Researcher: The target is the putative monooxygenase YcnE: MIKIIAKNFVKKDKIEEVLKLSKELVEATVKEEGCISYEMYQDVKDNTILTMIETWENKETLTLHSQSEHFQRIVPTMSVFMEKPTEMNVYNKVL

The starting binder is a nanobody, numbered sequentially along its chain: QVQLVESGGGLVQPGRSLRLSCAASGYTFSNYVMAWYRQAPGKQRELVASIYVNDFTSYADSVKGRFTISRDNGKNTVYLQMNSLKPEDTAVYYCNVLGSPYWGQGTQVTVSS

In silico complex, binder last:
Amino acid sequence: MIKIIAKNFVKKDKIEEVLKLSKELVEATVKEEGCISYEMYQDVKDNTILTMIETWENKETLTLHSQSEHFQRIVPTMSVFMEKPTEMNVYNKVL
Amino acid sequence: QVQLVESGGGLVQPGRSLRLSCAASGYTFSNYVMAWYRQAPGKQRELVASIYVNDFTSYADSVKGRFTISRDNGKNTVYLQMNSLKPEDTAVYYCNVLGSPYWGQGTQVTVSS
Repeated sequence: MIKIIAKNFVKKDKIEEVLKLSKELVEATVKEEGCISYEMYQDVKDNTILTMIETWENKETLTLHSQSEHFQRIVPTMSVFMEKPTEMNVYNKVL
Repeated sequence: QVQLVESGGGLVQPGRSLRLSCAASGYTFSNYVMAWYRQAPGKQRELVASIYVNDFTSYADSVKGRFTISRDNGKNTVYLQMNSLKPEDTAVYYCNVLGSPYWGQGTQVTVSS
């Protein structure tokens, strides 16, 4: 079981555009086999930080997600609205 | 602004190996997911390999067991070791931050007899 924390740094005037694209990404991603959870959170102190918190069954299902049509279409589109690249960390569940 | 320069491509025979390099400048990339992509003539660019901040790696099925992504954060460089090359690996190879729409020139890999 793999947890991902994907922190997005959104341009101040592009938050609604990113949220709209992220909604489409979430709706497609939750239908993928091996997606346990896929939810976006907004930082309570800085509205421009939108973090996707993801749980995948294994490395294989995460790999398939990164290769999916919706990932490859939506993520590059969202990236033009970012101040800098997404910071992603991957964790194994240990408890 | 991050600048990424790919190198190490060339013409090789099937079954041989190449090692591609991707040098980053202008920004320390240790907190980003780095990826290699490739684009064959007339085809869409495809993700080949990714390496995450904590060195977790993922690969397209077509290259698993043959290609290895790695990085040296001290040199701000990402590598793609390509073993057992096949003609279908012929493509322009690009290094990028995962999900970025901004592309460099890439490095040509040609696998032919």

Modeller: All structures and outcomes here are computed predictions, not laboratory measurements.

Researcher: The binder's Val33, in CDR1, rests against the target's Met88. What's the verdict on Val33Leu?

Modeller: Unfavourable, with weaker predicted binding than the starting design, which remains the running best. The variant cannot be placed reliably on the target. Leucine is also hydrophobic but longer, so room beside Met88 may be limited.

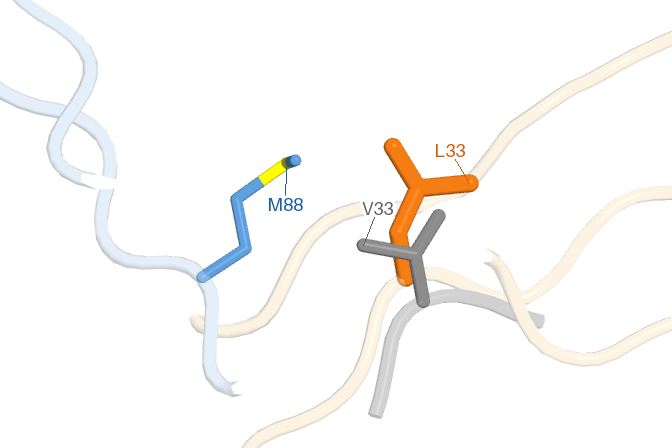
Val33Leu beside target Met88, with the old side chain in gray, the new one in orange and the target in blue. These views use one predicted model apiece and draw its polar contacts as dashes; some don't hold up in repeat predictions, and the text doesn't count them.

Researcher: Tyr52, in CDR2, lies against target Met88 and Val90. True or false: with Tyr52Phe, the binder no longer binds as well as the running best.

Modeller: True, it is predicted to bind less well, and its position becomes uncertain. The swap removes only a hydroxyl, which suggests that this group matters, though the contacts don't show how.

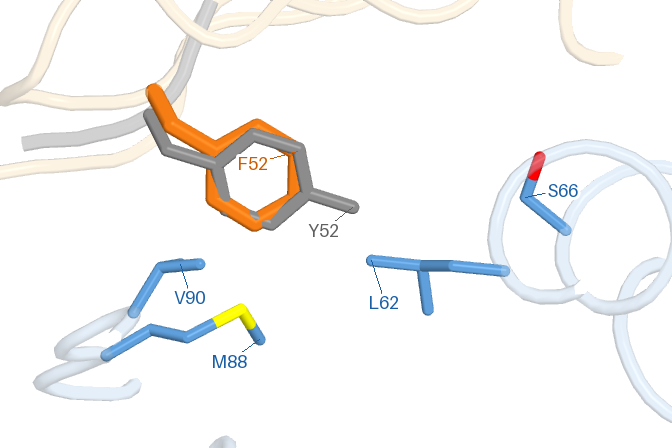
Tyr52Phe with target Leu62, Ser66, Met88 and Val90.

Researcher: Tyr27, in CDR1, has no consistent contact with the target. Can the Tyr27Phe variant out-bind the running best?

Modeller: No, it falls short in the prediction, with no dependable binding arrangement. The contacts don't explain this; an effect on the loop's shape is one possibility.

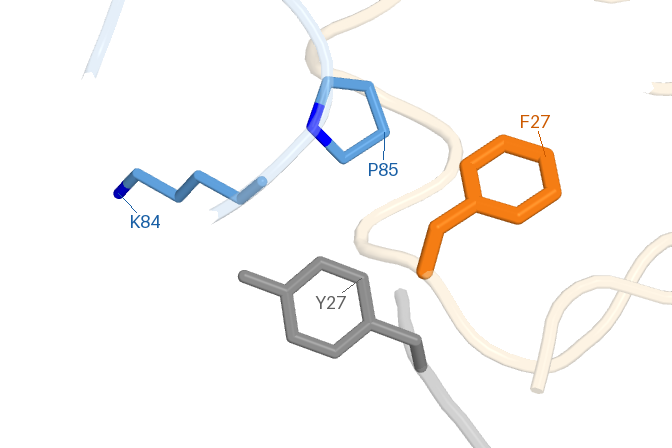
Tyr27Phe with target Lys84 and Pro85.

Researcher: The binder's Tyr59, in CDR2, grazes target Thr63 and Gln67. Is the Tyr59Arg variant worth synthesizing if my goal is tighter binding?

Modeller: No, it is expected to bind worse, and the complex is too uncertain to show arginine's contacts. A flexible, charged chain may fail to support the binder's local structure as the aromatic ring could.

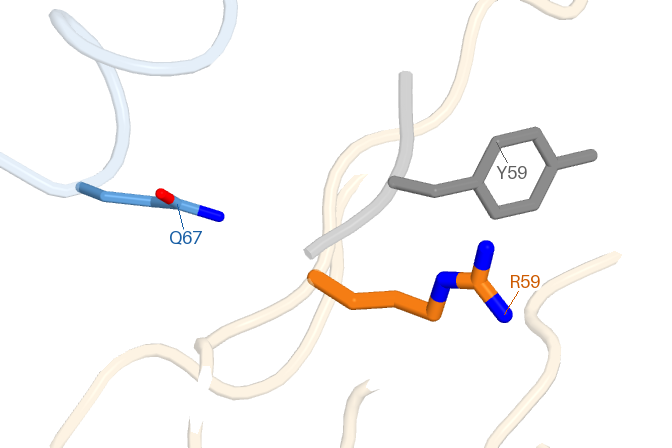
Tyr59Arg with target Gln67.

Researcher: Gly99, in CDR3, lightly touches target Val75, Pro76 and Ser79. What's the verdict on Gly99Ala?

Modeller: Neutral. Predicted binding is about the same, so glycine stays. Alanine settles against target Phe71, Val75 and Pro76. A methyl group apparently fits this hydrophobic patch, but the added contact brings no clear benefit.

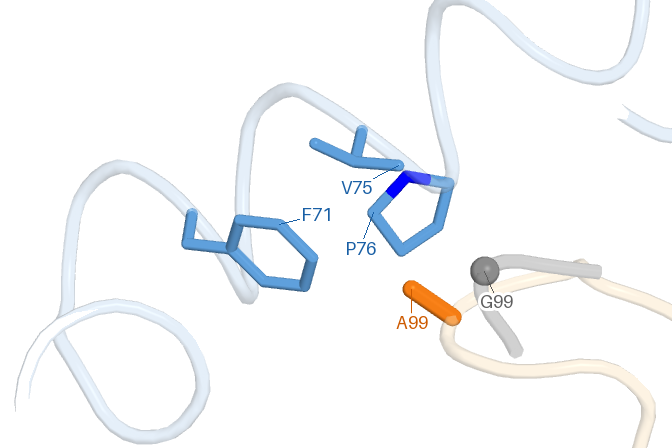
Gly99Ala with target Phe71, Val75 and Pro76.

Researcher: Next along CDR3, Ser100 just reaches target Ser79. True or false: with Ser100Gly, the binder no longer binds as well as the running best.

Modeller: False; it is predicted to bind better, and this variant becomes the running best. Gly100 only brushes target Pro76, so new packing is an unlikely cause. Glycine can adopt backbone angles that other residues find difficult, which may let the loop sit more comfortably.

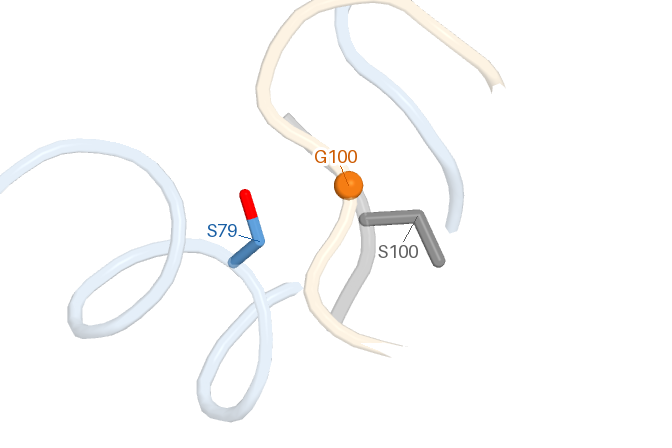
Ser100Gly with target Ser79.

Researcher: With Gly100 in place, Tyr32 in CDR1 leans on target Pro85. Can the Tyr32Gln variant out-bind the running best?

Modeller: No, its modelled binding falls short. Glutamine still meets Pro85, but a flat aromatic face probably suits the proline ring better than a flexible polar chain does.

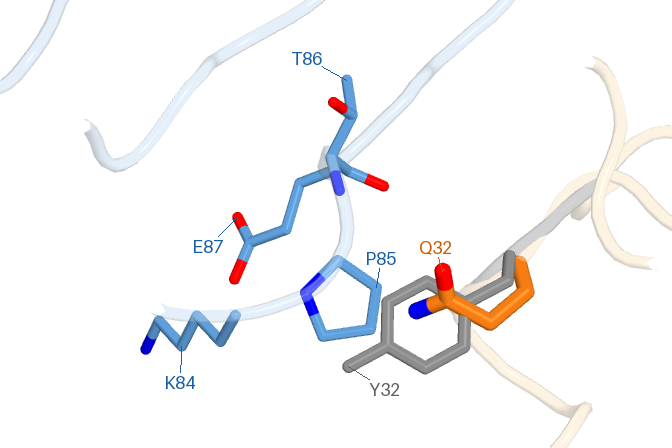
Tyr32Gln with target Lys84, Pro85, Thr86 and Glu87.

Researcher: In CDR2, Asn54 hydrogen-bonds to the backbone of target Val90, and Thr57 makes a backbone hydrogen bond with target Lys59. Is a variant with Asn54Arg and Thr57Asp worth synthesizing for tighter binding?

Modeller: Probably not; predicted binding looks unchanged, and neither swap is kept. Arg54 finds no lasting partner, while Asp57 retains the backbone bond and adds a salt bridge to Lys59. A loss and a gain may cancel, or both may matter little; the pair cannot tell us which.

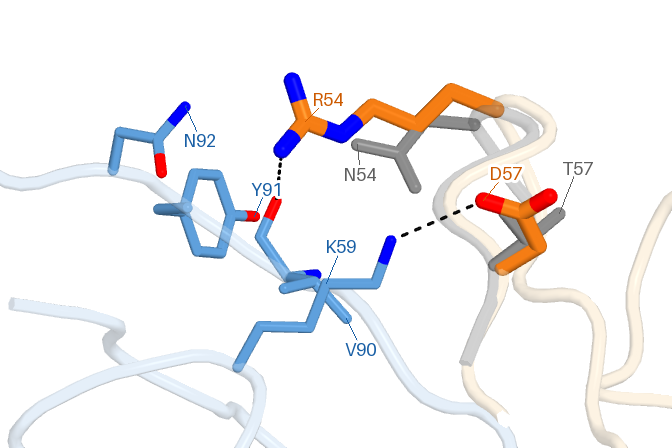
Asn54Arg and Thr57Asp with target Lys59, Val90, Tyr91 and Asn92.

Researcher: Pro101, in CDR3, sits against target Pro76, Ser79 and Val80. What's the verdict on Pro101Met?

Modeller: Strongly unfavourable, with much weaker predicted binding. Methionine only skims Ser79. Elsewhere, the binder's framework Leu47 loses contact with target Gln67, and its Thr57 loses the bond to target Lys59. Methionine may fit this patch poorly enough to shift the whole binder.

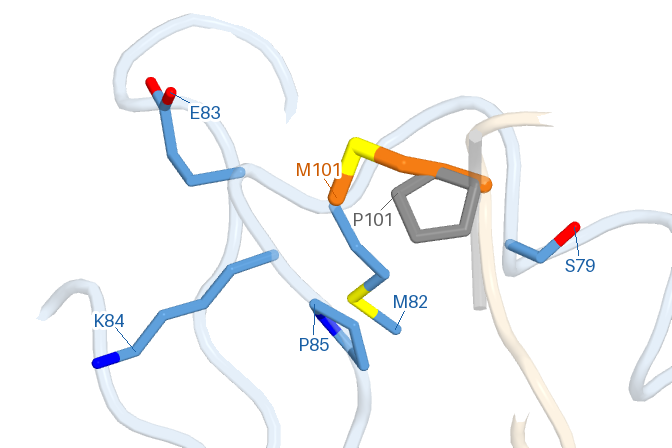
Pro101Met, with the old binder laid onto the new pose, beside target Ser79, Met82, Glu83, Lys84 and Pro85.

Researcher: Ser58, in CDR2, contacts target Thr63. True or false: with Ser58Thr, the binder no longer binds as well as the running best.

Modeller: False; computed binding improves, so Thr58 joins Gly100 in the running best. It still contacts Thr63, and the binder's Tyr32 gains contact with target Thr86. Threonine keeps the hydroxyl and adds a branch that favours extended backbones, so it may steady this stretch.

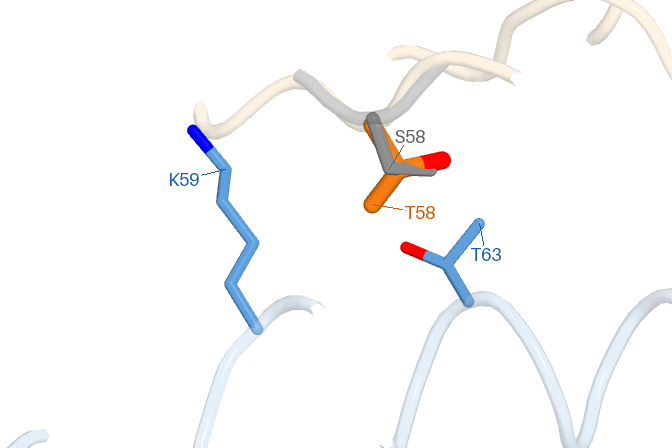
Ser58Thr with target Lys59 and Thr63.

Researcher: In CDR3, Gly99 now makes a backbone hydrogen bond with target Ser79, and Gly100 brushes target Pro76. Can a variant with Gly99Leu and Gly100Lys out-bind the running best?

Modeller: No, it is predicted to fall far short, and no trustworthy placement emerges. Large side chains may crowd the target or prevent the loop from bending as before, though the blame can't be assigned to either swap alone.

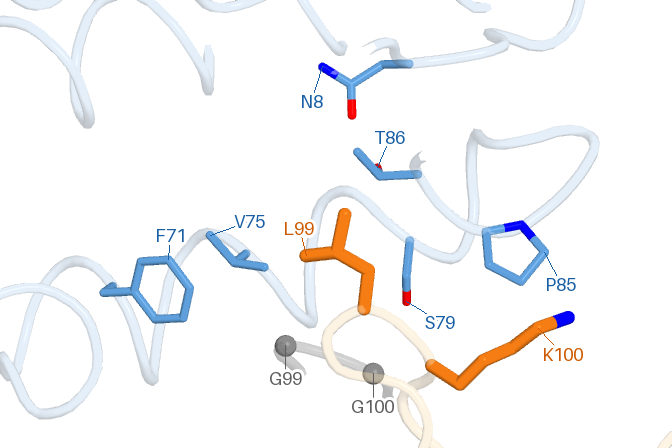
Gly99Leu and Gly100Lys with target Asn8, Phe71, Val75, Ser79, Pro85 and Thr86.

Researcher: Val33 in CDR1 rests on target Met88, while Val53 in CDR2 grazes target Met88 and Asn89. Is a variant with Val33Ala and Val53Pro worth synthesizing for tighter binding?

Modeller: Yes, likely worth it: predicted binding improves, and both swaps enter the running best. Ala33 and Pro53 both press against Met88. The binder's Asn31 gains contact with target Glu87 and a backbone-to-backbone hydrogen bond with Met88, while its Tyr27 leaves target Pro85. A smaller residue at 33 and a more rigid one at 53 may let the backbones approach. That would fit leucine's poor showing at 33, but neither swap can be credited alone.

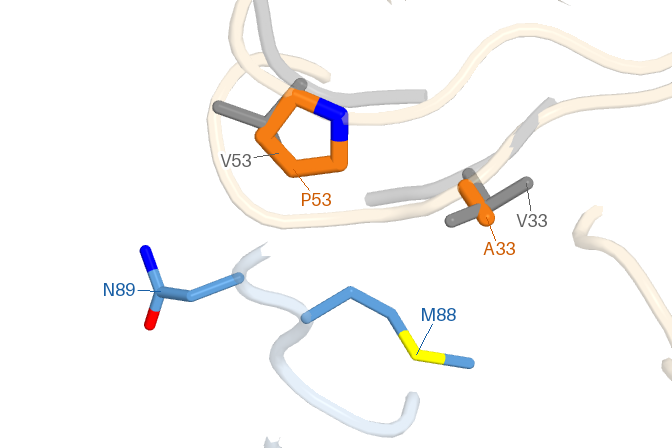
Val33Ala and Val53Pro with target Met88 and Asn89.

Researcher: Thr28 in CDR1 has no regular target contact, while Phe56 in CDR2 lies against target Ile2, Lys59 and Val90. What's the verdict on Thr28Ser with Phe56Leu?

Modeller: Neutral. Modelled binding is essentially unchanged, and neither is carried forward. Ser28 likewise has no partner, Leu56 keeps only Lys59, and the binder's Thr58 picks up contact with target Thr63. Leucine may be hydrophobic enough to stand in for the ring.

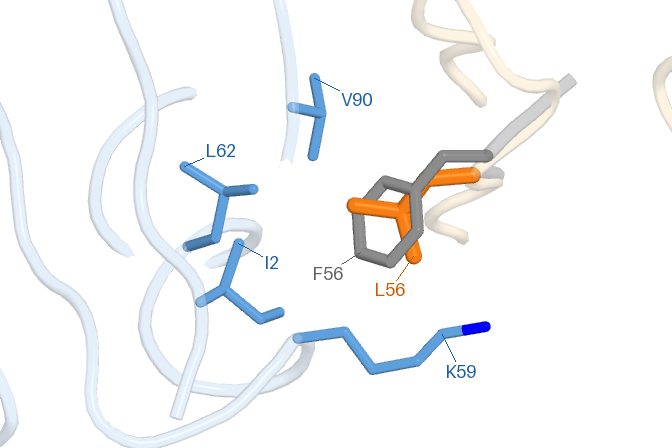
Phe56Leu with target Ile2, Lys59, Leu62 and Val90.

Researcher: Gly99 in CDR3 now skims target Phe71, Val75, Pro76 and Ser79. True or false: with Gly99Leu alone, the binder no longer binds as well as the running best.

Modeller: True, it is predicted to bind far less well. Leucine reaches target Val75 and Thr86, and binder Thr58 meets target Thr63, but binder Pro101 loses target Pro76 and Val80. Since alanine is tolerated at 99, the likely problem is bulk that levers the neighbouring part of the loop away.

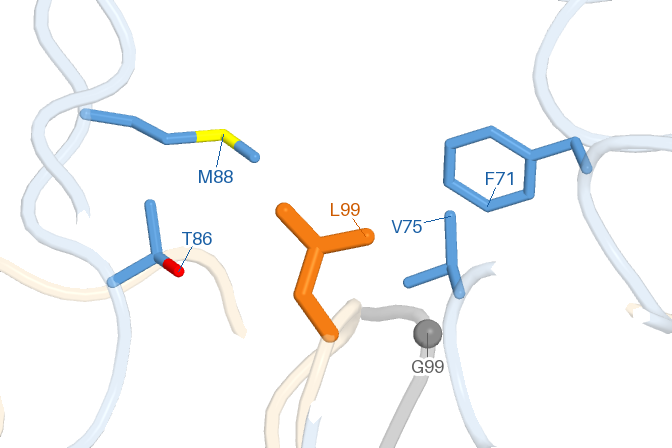
Gly99Leu with target Phe71, Val75, Thr86 and Met88.

Researcher: Back in CDR2, Phe56 touches target Ile2, Lys59 and Val90. Can Phe56Leu on its own out-bind the running best?

Modeller: No, it ties in the prediction, so phenylalanine stays. Leucine holds Ile2 and Lys59 but not Val90, and binder Thr58 again gains target Thr63. An aromatic ring seems unnecessary here if another sizeable hydrophobic group replaces it.

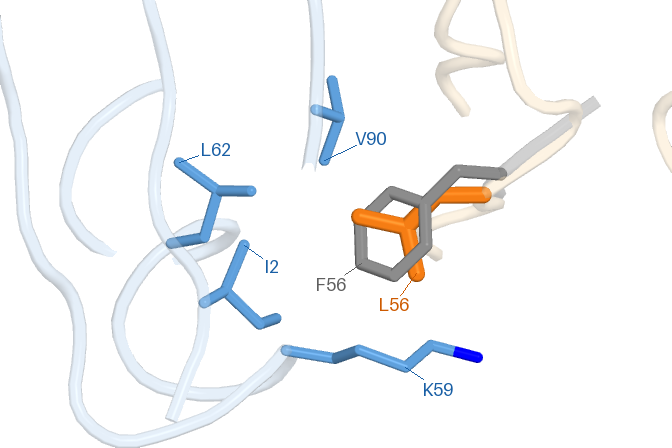
Phe56Leu beside target Ile2, Lys59, Leu62 and Val90.

Researcher: Tyr52 in CDR2 now nestles against target Leu62, Met88 and Val90. Is the Tyr52Ser variant worth synthesizing if I want tighter binding?

Modeller: No, it is expected to bind much worse, and where it would sit is unclear. Serine has a hydroxyl but is probably too short to cover this hydrophobic patch. With phenylalanine also falling behind, the position seems to need both the ring and its hydroxyl.

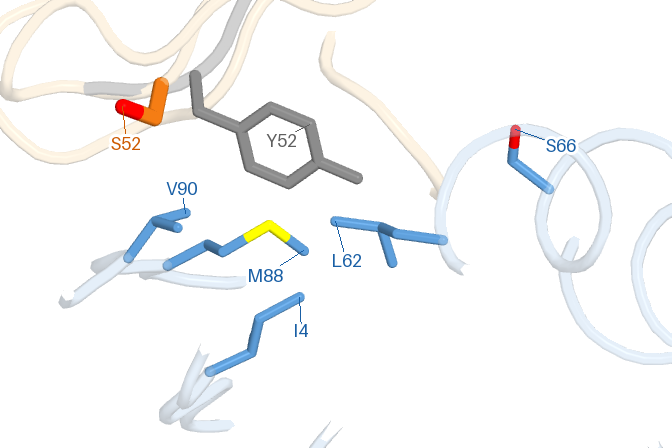
Tyr52Ser with target Ile4, Leu62, Ser66, Met88 and Val90.

Researcher: Gly100 in CDR3 makes only glancing contact with target Pro76. What's the verdict on Gly100Ser, which restores the starting residue?

Modeller: Very unfavourable, with far weaker predicted binding. Serine grazes target Pro76 and Ser79, and binder Pro101 loses target Val80. The drop comes even though binder Tyr27 regains target Pro85 and binder Leu47 adds a backbone hydrogen bond with target Gln67. Both directions of this swap favour glycine, plausibly for the loop shape it allows.

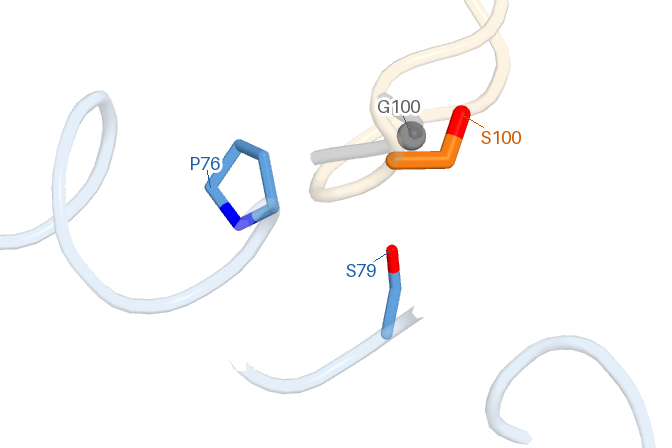
Gly100Ser with target Pro76 and Ser79.

Researcher: Pro101 in CDR3 still rests on target Pro76, Ser79 and Val80. True or false: with Pro101Lys, the binder no longer binds as well as the running best.

Modeller: False; it is predicted to bind about as well, though proline stays. Lysine keeps Pro76 and Val80, perhaps through its hydrocarbon stem, and binder Tyr102 also settles onto Val80. Proline's ring therefore seems dispensable. Why lysine is tolerated and the similarly long methionine isn't remains unclear, and the two swaps are made on different versions of the binder.

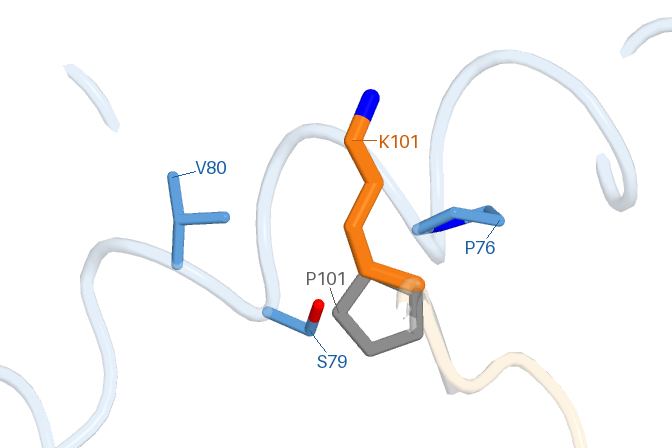
Pro101Lys with target Pro76, Ser79 and Val80.

Researcher: Phe56 in CDR2 contacts target Ile2, Lys59 and Val90, and Tyr102 in CDR3 just reaches target Val80. Can a variant with Phe56Gln and Tyr102Leu out-bind the running best?

Modeller: No, its computed binding falls far short. Gln56 only brushes target Ile2, Lys59, Leu62 and Val90, and Leu102 has no stable contact. Binder Thr57 loses its bond to Lys59, although Thr58 gains target Thr63. A polar amide probably suits this largely hydrophobic patch less well than phenylalanine or leucine, but Tyr102Leu may also contribute.

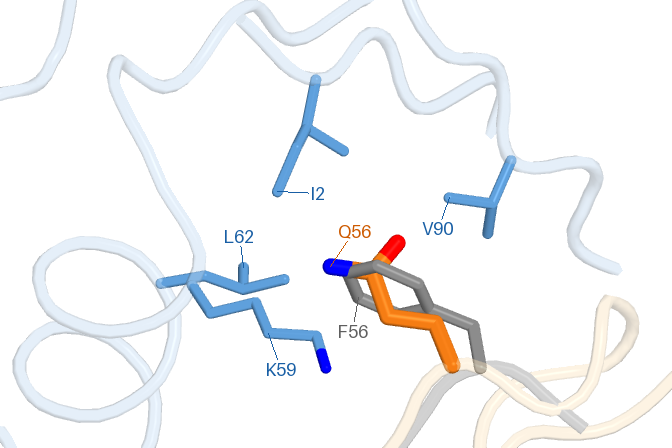
Phe56Gln with target Ile2, Lys59, Leu62 and Val90.

Researcher: Which design is best overall?

Modeller: The one carrying Val33Ala, Val53Pro, Ser58Thr and Ser100Gly. It is predicted to bind far better than the start, with a confidently modelled interface. Its sequence is: QVQLVESGGGLVQPGRSLRLSCAASGYTFSNYAMAWYRQAPGKQRELVASIYPNDFTTYADSVKGRFTISRDNGKNTVYLQMNSLKPEDTAVYYCNVLGGPYWGQGTQVTVSS

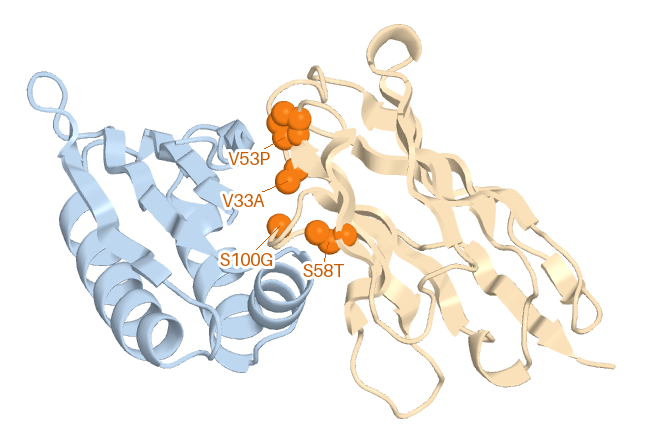
The whole final complex, with the target in pale blue, the binder in pale orange and side chains that differ from the start as orange spheres.

Researcher: What does this target want from a binder?

Modeller: The predictions favour close, mostly hydrophobic packing along the target's stretch from Pro85 to Val90. The binder's Tyr32 and Val97 cover Pro85, with tyrosine preferred over glutamine at 32. Its Tyr52, best left with both ring and hydroxyl, covers target Leu62, Met88 and Val90. The compact pair Ala33 and Pro53 also meets Met88, and position 56 takes a sizeable hydrophobic residue, either phenylalanine or leucine. Backbone hydrogen bonds join binder Asn31 to target Met88 and binder Thr57 to target Lys59, with threonine preferred over serine at 58.

Along the target's helices, binder Leu47 meets Ser66 and Gln67, binder Leu98 meets Phe71, and binder Pro101 meets Pro76, Ser79 and Val80. CDR3 does best with glycine or alanine at 99, glycine at 100, and proline or lysine at 101.

The predictions argue against leucine at binder positions 33 and 99, methionine at 101 and, less certainly, a polar residue at 56. They also favour leaving the binder's Tyr27 and Tyr59 alone: a residue with little target contact is not necessarily free to change.